# Substitutions in a minibinder against a bacterial DUF4440 domain-containing protein

The target is a bacterial DUF4440 domain-containing protein: MSKQQQDFKTFMKERQQVAAAYVSGDSGPLGRVVAQESPATFMSPGGGVVKGTKEVWSRYQQDAGRFEPGSTTELEVLDMAAGDTVAYWTGIQKAQARMKGEPEPVANKLRVTEVFRREGDSWKLVHRHADPLTEPKH

The starting minibinder is: SEDEIDPELYADAYDYLEERLGDHTEDELRRFYNAVARVRRDGEYGGDIEAILKQAFRELLALML

The predicted pose of the binder on its target:
Amino acid sequence: MSKQQQDFKTFMKERQQVAAAYVSGDSGPLGRVVAQESPATFMSPGGGVVKGTKEVWSRYQQDAGRFEPGSTTELEVLDMAAGDTVAYWTGIQKAQARMKGEPEPVANKLRVTEVFRREGDSWKLVHRHADPLTEPKH
Amino acid sequence: SEDEIDPELYADAYDYLEERLGDHTEDELRRFYNAVARVRRDGEYGGDIEAILKQAFRELLALML
């Protein structure tokens, strides 16, 4: 395992904590992970594309504001790789999400791929693609 | 064929989202309406608009992940 691969594997522990804060309504930690210099894109579960560094960050902030404390999430990494300047992980994200006005938590399972670029000594999120994990038809 | 907004469904989506979230953005309404339209088109709930809106609202949370 290369130095960059080990570094990214360690970073993914932070990414999990960042996701936990986000689903509880706190985008602050995510604000330190999103790209500031590189272009960014977000392909959300409902379809469509958000493009632009400011636009993607604004969307994350807006959406985080709808979640409540007590939400949980887990990132299950199926594969990851890192080079000197680009890294990715792909896997499953499970969440039990709470929102004001919804008395019961909502369970979600997503297929997720995220791409990071190196900015100085940090991995920064430049792309997220997520969609519902659905069962294959029999 | 057309992906035109259904004005009655849009009004139902607007009212439902306003009731549940209070203030909302145009982007949030657009995403919610699209979920409502998809849930109705899927046919699982037939013409039960309240069930359609409720299901689409729960799916809206997934759109924010």
């Amino acid at each position: 395992m290369s130095k960059q691969q080990q570094d990214f594997k360690t970073f993914m522990k932070e990414r999990q904590q960042v996701a936990a804060a986000y689903v509880s309504g706190d985008s602050g930690p995510l604000g330190r992970v999103v790209a500031q210099e590189s272009p960014a894109t977000f392909m959300s579960p409902g379809g469509g594309v958000v493009k632009g560094t400011k636009e993607v960050w604004s969307r994350y902030q807006q959406d985080a504001g709808r979640f409540e404390p007590g939400s949980t999430t887990e990132l299950e990494v199926l594969d990851m790789a890192a080079g000197d300047t680009v890294a990715y992980w792909t896997g499953i994200q499970k969440a039990q999400a709470r929102m004001k006005g919804e008395p019961e938590p909502v369970a979600n399972k997503l297929r997720v791929t995220e791409v990071f670029r190196r900015e100085g000594d940090s991995w920064k999120l430049v792309h997220r693609h997520a969609d519902p994990l659905t069962e294959p038809k029999h | 064929s057309e992906d035109e907004i259904d004005p009655e469904l849009y009004a139902d989506a607007y009212d439902y989202l306003e009731e549940r979230l209070g203030d909302h953005t145009e982007d949030e309404l657009r995403r919610f309406y699209n979920a409502v339209a998809r849930v109705r088109r899927d046919g699982e709930y037939g013409g039960d608009i309240e069930a359609i809106l409720k299901q689409a609202f729960r799916e809206l949370l997934a759109l924010m992940l």

All structures and binding effects here are computed predictions; none has been measured at the bench.

## Helix 3 and the binder's loops

The first mutant is p.Leu61Ala, in helix 3, where the leucine rests against target Met99 and Val106. Computed against the starting design, it is positive for binding and becomes the working design. Ala61 still touches target Met99 but no longer Val106. The contacts alone don't explain the gain, though a smaller side chain may let the helix settle more comfortably.

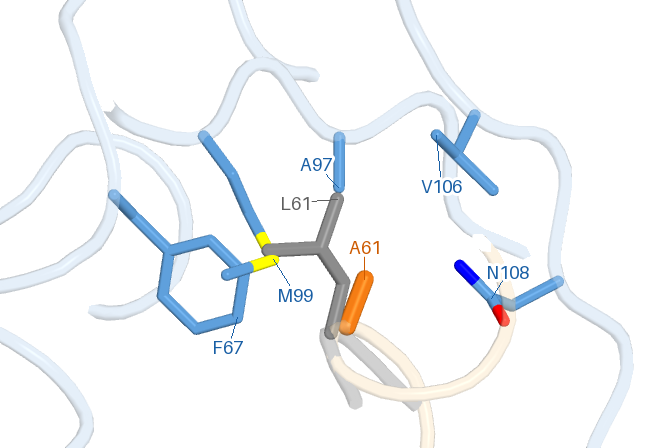
p.Leu61Ala, with the old side chain in gray, the new one in orange, and target Phe67, Ala97, Met99, Val106 and Asn108 in blue. These views use one predicted model apiece and draw its polar contacts as dashes; a bond that most other predictions lack is treated as absent in the text.

Binder Thr25 sits in a loop, just grazing target Gln62 and Arg66. p.Thr25Ser is predicted to weaken binding greatly, so threonine stays. Serine makes no lasting contact, and binder Phe57 and Leu60 lose touch with target Gly101 and Met99, respectively. Since only a methyl group is removed, threonine's branching may help shape the loop and position the binder.

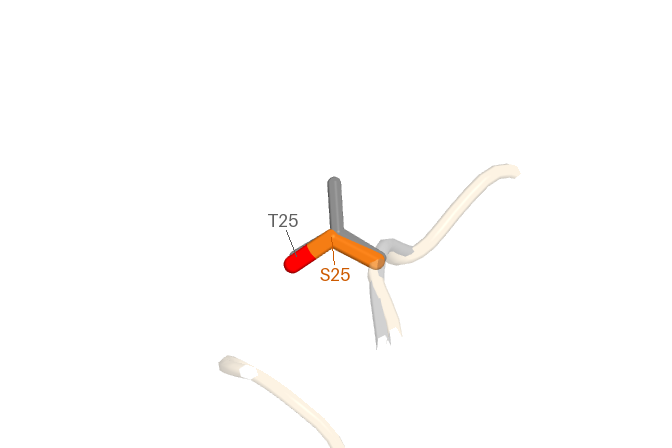
p.Thr25Ser, with the old binder superimposed on the new pose and no target residue near enough to draw.

p.Leu65Phe changes the C-terminal residue, which nestles among target Phe67, Asn108 and Leu110 while its backbone hydrogen-bonds to target Arg128. When it is introduced into the working design, modelled binding is essentially unchanged, and leucine is retained. The ring gives up target Asn108 but reaches Val23, Gln93, Ala95 and Ala97. Leucine apparently fills this largely hydrophobic pocket well enough already.

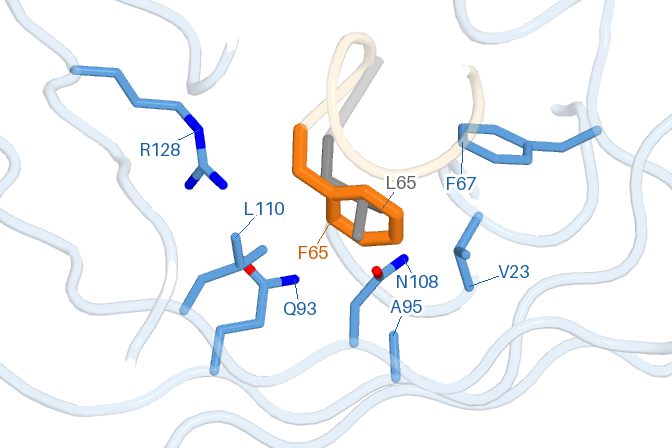
p.Leu65Phe among target Val23, Phe67, Gln93, Ala95, Asn108, Leu110 and Arg128.

## Helix 2 and the C-terminal segment

p.Arg31Lys replaces a helix 2 arginine that forms a salt bridge with target Asp63 and lies against target Arg59 despite their like charges. Once it is introduced, the predicted interaction weakens sharply, and it is dropped. Lys31 holds neither partner, and contacts shift as far away as binder Arg20, Phe57 and Leu60. Charge alone seems insufficient: arginine's flat guanidinium can stack on another arginine while bonding to a carboxylate, which lysine cannot reproduce.

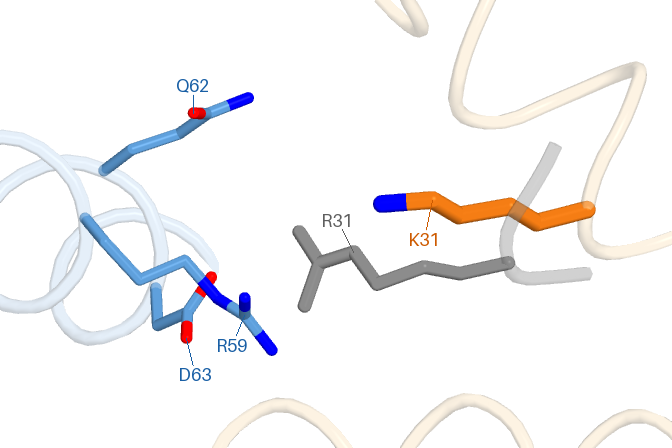
p.Arg31Lys beside target Arg59, Gln62 and Asp63.

p.Leu65Trp returns to the leucine lodged among target Phe67, Asn108 and Leu110. Relative to the working design, it is expected to be detrimental to binding, so leucine stays. Tryptophan reaches further, to target residues including Tyr22 and Thr73, but binder Met64 loses its backbone hydrogen bond to target Tyr22. Given that phenylalanine is tolerated, the indole is probably large enough to displace the neighbouring backbone.

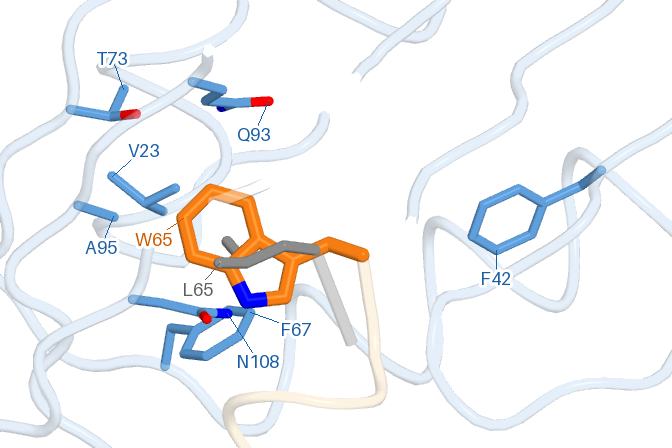
p.Leu65Trp among target Val23, Phe42, Phe67, Thr73, Gln93, Ala95 and Asn108.

p.Asp27Ala removes a helix 2 carboxylate that only brushes target Arg59. The computed outcome is a large loss of binding, and aspartate is kept. Ala27 has no stable partner, and binder Arg31 loses both target Arg59 and its salt bridge to target Asp63. Sitting one helical turn from Arg31, the aspartate may orient it and offset the repulsion between the arginines.

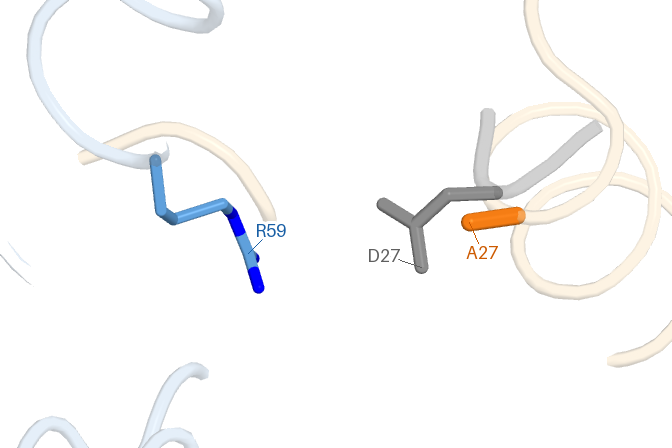
p.Asp27Ala near target Arg59.

p.Leu63Asp alters a helix 3 leucine in only glancing contact with target Ser44, Pro45, Gly46, Arg59 and Asp63. Computed against the working design, it is strongly positive for binding and is carried forward. The binder's new Asp63 hydrogen-bonds to target Ser44 and the Gly46 backbone, and engages target Arg59 through a salt bridge and a backbone hydrogen bond. The likely reason is that this patch offers hydrogen-bond donors and a positive charge, which suit a carboxylate and are wasted on leucine.

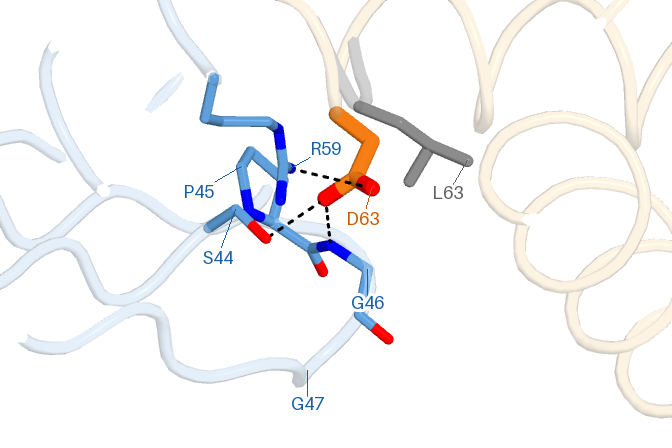
p.Leu63Asp beside target Ser44, Pro45, Gly46, Gly47 and Arg59.

## Position 20 and the pocket around Leu65

The working design now carries p.Leu61Ala/p.Leu63Asp, and its Arg20, in helix 1, forms a salt bridge with target Glu102. p.Arg20Tyr leaves predicted binding about the same and is not adopted. Tyrosine lies against that glutamate without pairing charges, which suggests that the salt bridge contributes little.

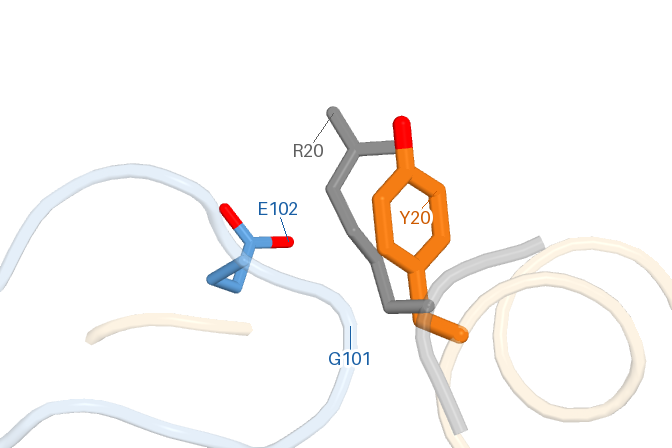
p.Arg20Tyr near target Gly101 and Glu102.

p.Leu65Phe comes up again in this background, where the leucine touches target Phe67, Ala95 and Leu110. When it is introduced, modelled binding hardly moves, and leucine remains. The ring adds target Val23, Ala97 and Asn108, while binder Ala62 loses Asn108 and binder Phe57 loses target Met99. The extra bulk may simply trade one contact for another.

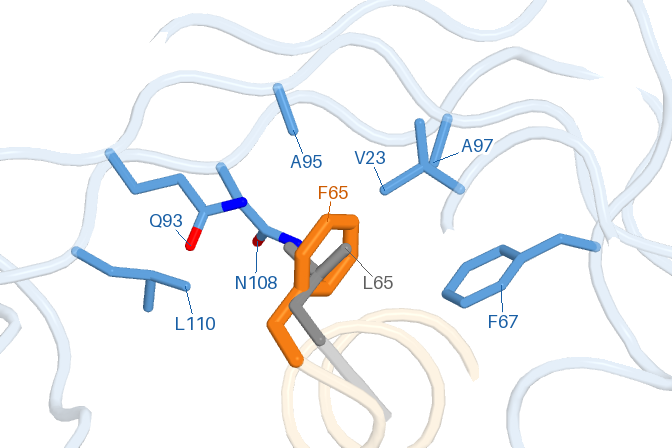
p.Leu65Phe among target Val23, Phe67, Gln93, Ala95, Ala97, Asn108 and Leu110.

p.Arg20Asn puts a short, neutral amide in place of the arginine paired with target Glu102. Once it is introduced, the computed interaction persists much as before, and the working design stands. Asn20 merely skims target Lys100, so a long side chain seems unnecessary here.

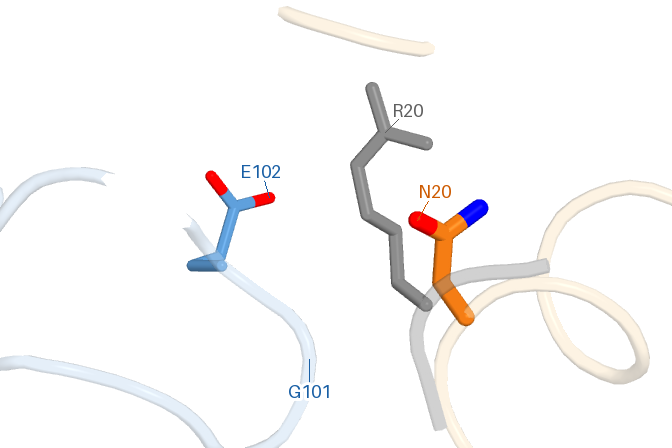
p.Arg20Asn near target Gly101 and Glu102.

## Charged side chains on helices 2 and 3

p.Arg38Glu reverses the charge of a helix 2 residue that scarcely reaches target Gly46. It is predicted to be neutral for binding relative to the working design and is not kept. Glu38 finds no consistent partner, so the position is probably too peripheral for its charge to matter.

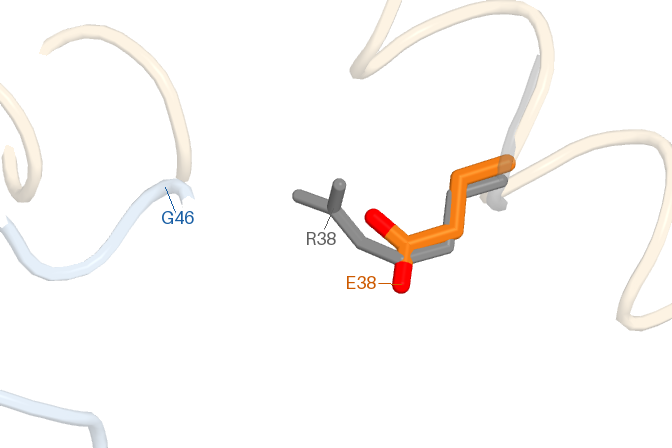
p.Arg38Glu near target Gly46.

p.Glu28Asp shortens the helix 2 side chain that forms a salt bridge with target Arg66. The modelled outcome is a loss of binding, so glutamate stays. Asp28 keeps the bridge and binder Asp23 adds another, but the backbones of binder Leu21 and Asp23 lose their hydrogen bonds to Arg66. Binder Arg31 also comes off target Arg59. The shorter acid plausibly draws Arg66 away from its backbone partners.

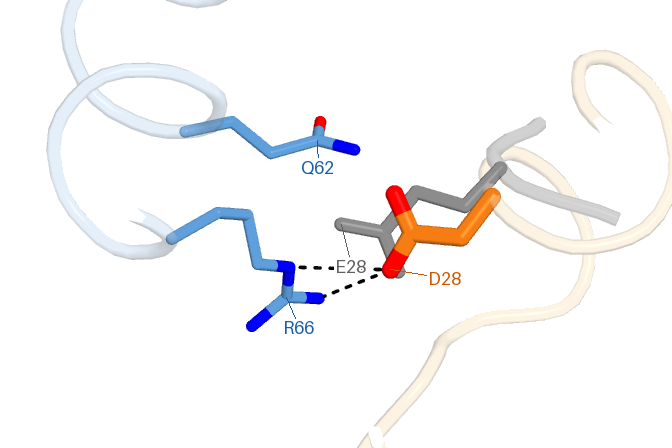
p.Glu28Asp beside target Gln62 and Arg66.

p.Arg58Ser trims a helix 3 arginine that lies on target Val106, hydrogen-bonds to the backbone of target Ala107 and uses its own backbone to bond to target Asn108. Computed against the working design, it is flat for binding and is set aside. Serine retains only faint contact with those residues, suggesting that the arginine's interactions bring little net benefit.

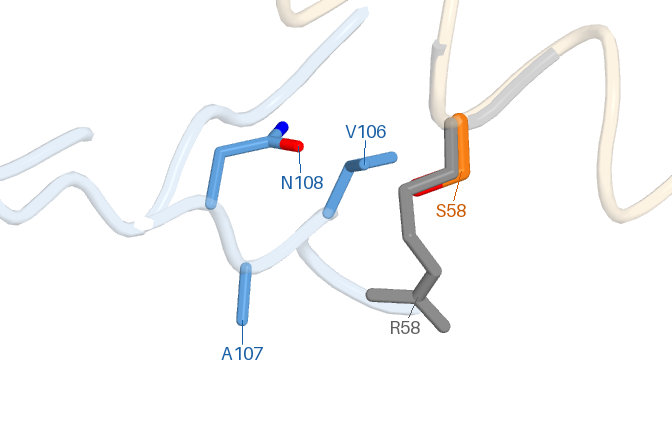
p.Arg58Ser beside target Val106, Ala107 and Asn108.

## Helix 1 and the target loop around Lys100

Back at binder Arg20 and its salt bridge to target Glu102, p.Arg20Asp reverses the charge. It leaves predicted binding effectively unchanged, and arginine stays. Asp20 sits against the glutamate despite their like charges. Solvent may screen the repulsion, or new contacts from binder Phe57 to target Val106 and binder Ala62 to target Pro45 may offset it.

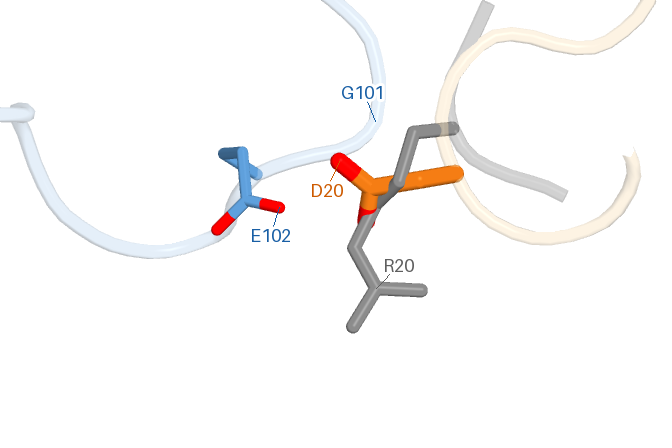
p.Arg20Asp near target Gly101 and Glu102.

p.Leu21Trp enlarges a helix 1 residue that leans on target Arg66 and hydrogen-bonds to it through the backbone. When it is introduced into the working design, predicted binding improves, and the substitution is carried forward. Trp21 still touches Arg66, extends to target Met99 and Lys100, and hydrogen-bonds to the Lys100 backbone. The indole probably helps by spanning the target's helix and loop with a broad face and an NH donor. Binder Arg20 loses its salt bridge along the way.

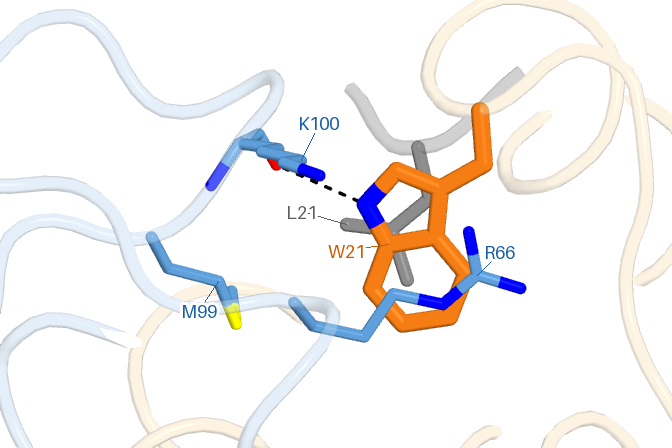
p.Leu21Trp beside target Arg66, Met99 and Lys100.

p.Arg20Leu places a hydrophobic side chain where the arginine now rests on target Gly101. Once it is introduced, the modelled interaction stays about as strong, and the mutant is not adopted. Leu20 touches target Gly101 and Glu102, while binder Trp21 loses target Met99 and binder Thr25 loses target Gln62. Binder Arg58 and Ala62 regain target Asn108, so these shifts may cancel.

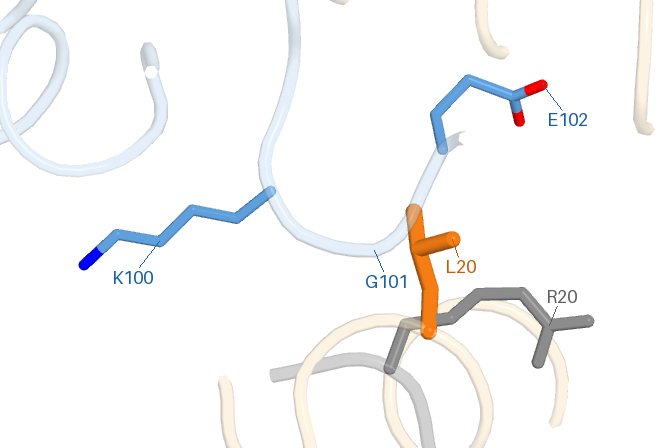
p.Arg20Leu near target Lys100, Gly101 and Glu102.

## The interface as a whole

The best design overall is p.Leu21Trp/p.Leu61Ala/p.Leu63Asp, which is predicted to bind far better than the start.

Its sequence is: SEDEIDPELYADAYDYLEERWGDHTEDELRRFYNAVARVRRDGEYGGDIEAILKQAFRELAADML

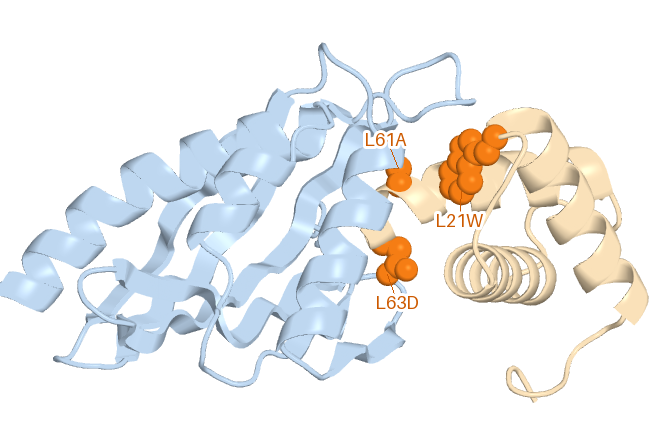
The final complex, with the target in pale blue, the binder in pale orange and the side chains that differ from the start as orange spheres.

The predictions favor precise polar chemistry around target Arg59 and Arg66. On the binder, that means aspartate at 63 to meet target Ser44, Gly46 and Arg59, arginine at 31 with aspartate at 27 beside it, the full reach of glutamate at 28, and threonine at 25. Avoid even the conservative swaps to Ser25, Asp28 or Lys31, and don't assume that a residue with little direct contact, such as Asp27, is expendable.

For packing, they favor tryptophan at binder position 21 and a small alanine at 61, both against target Met99. Leucine or phenylalanine at 65 suits the pocket by target Phe67 and Leu110, whereas tryptophan there is best avoided. Binder Phe57 and Met64 also lie in the modelled interface, but their preferences are untested. Binder positions 20, 38 and 58 accept every substitution tried, with no real predicted gain or loss.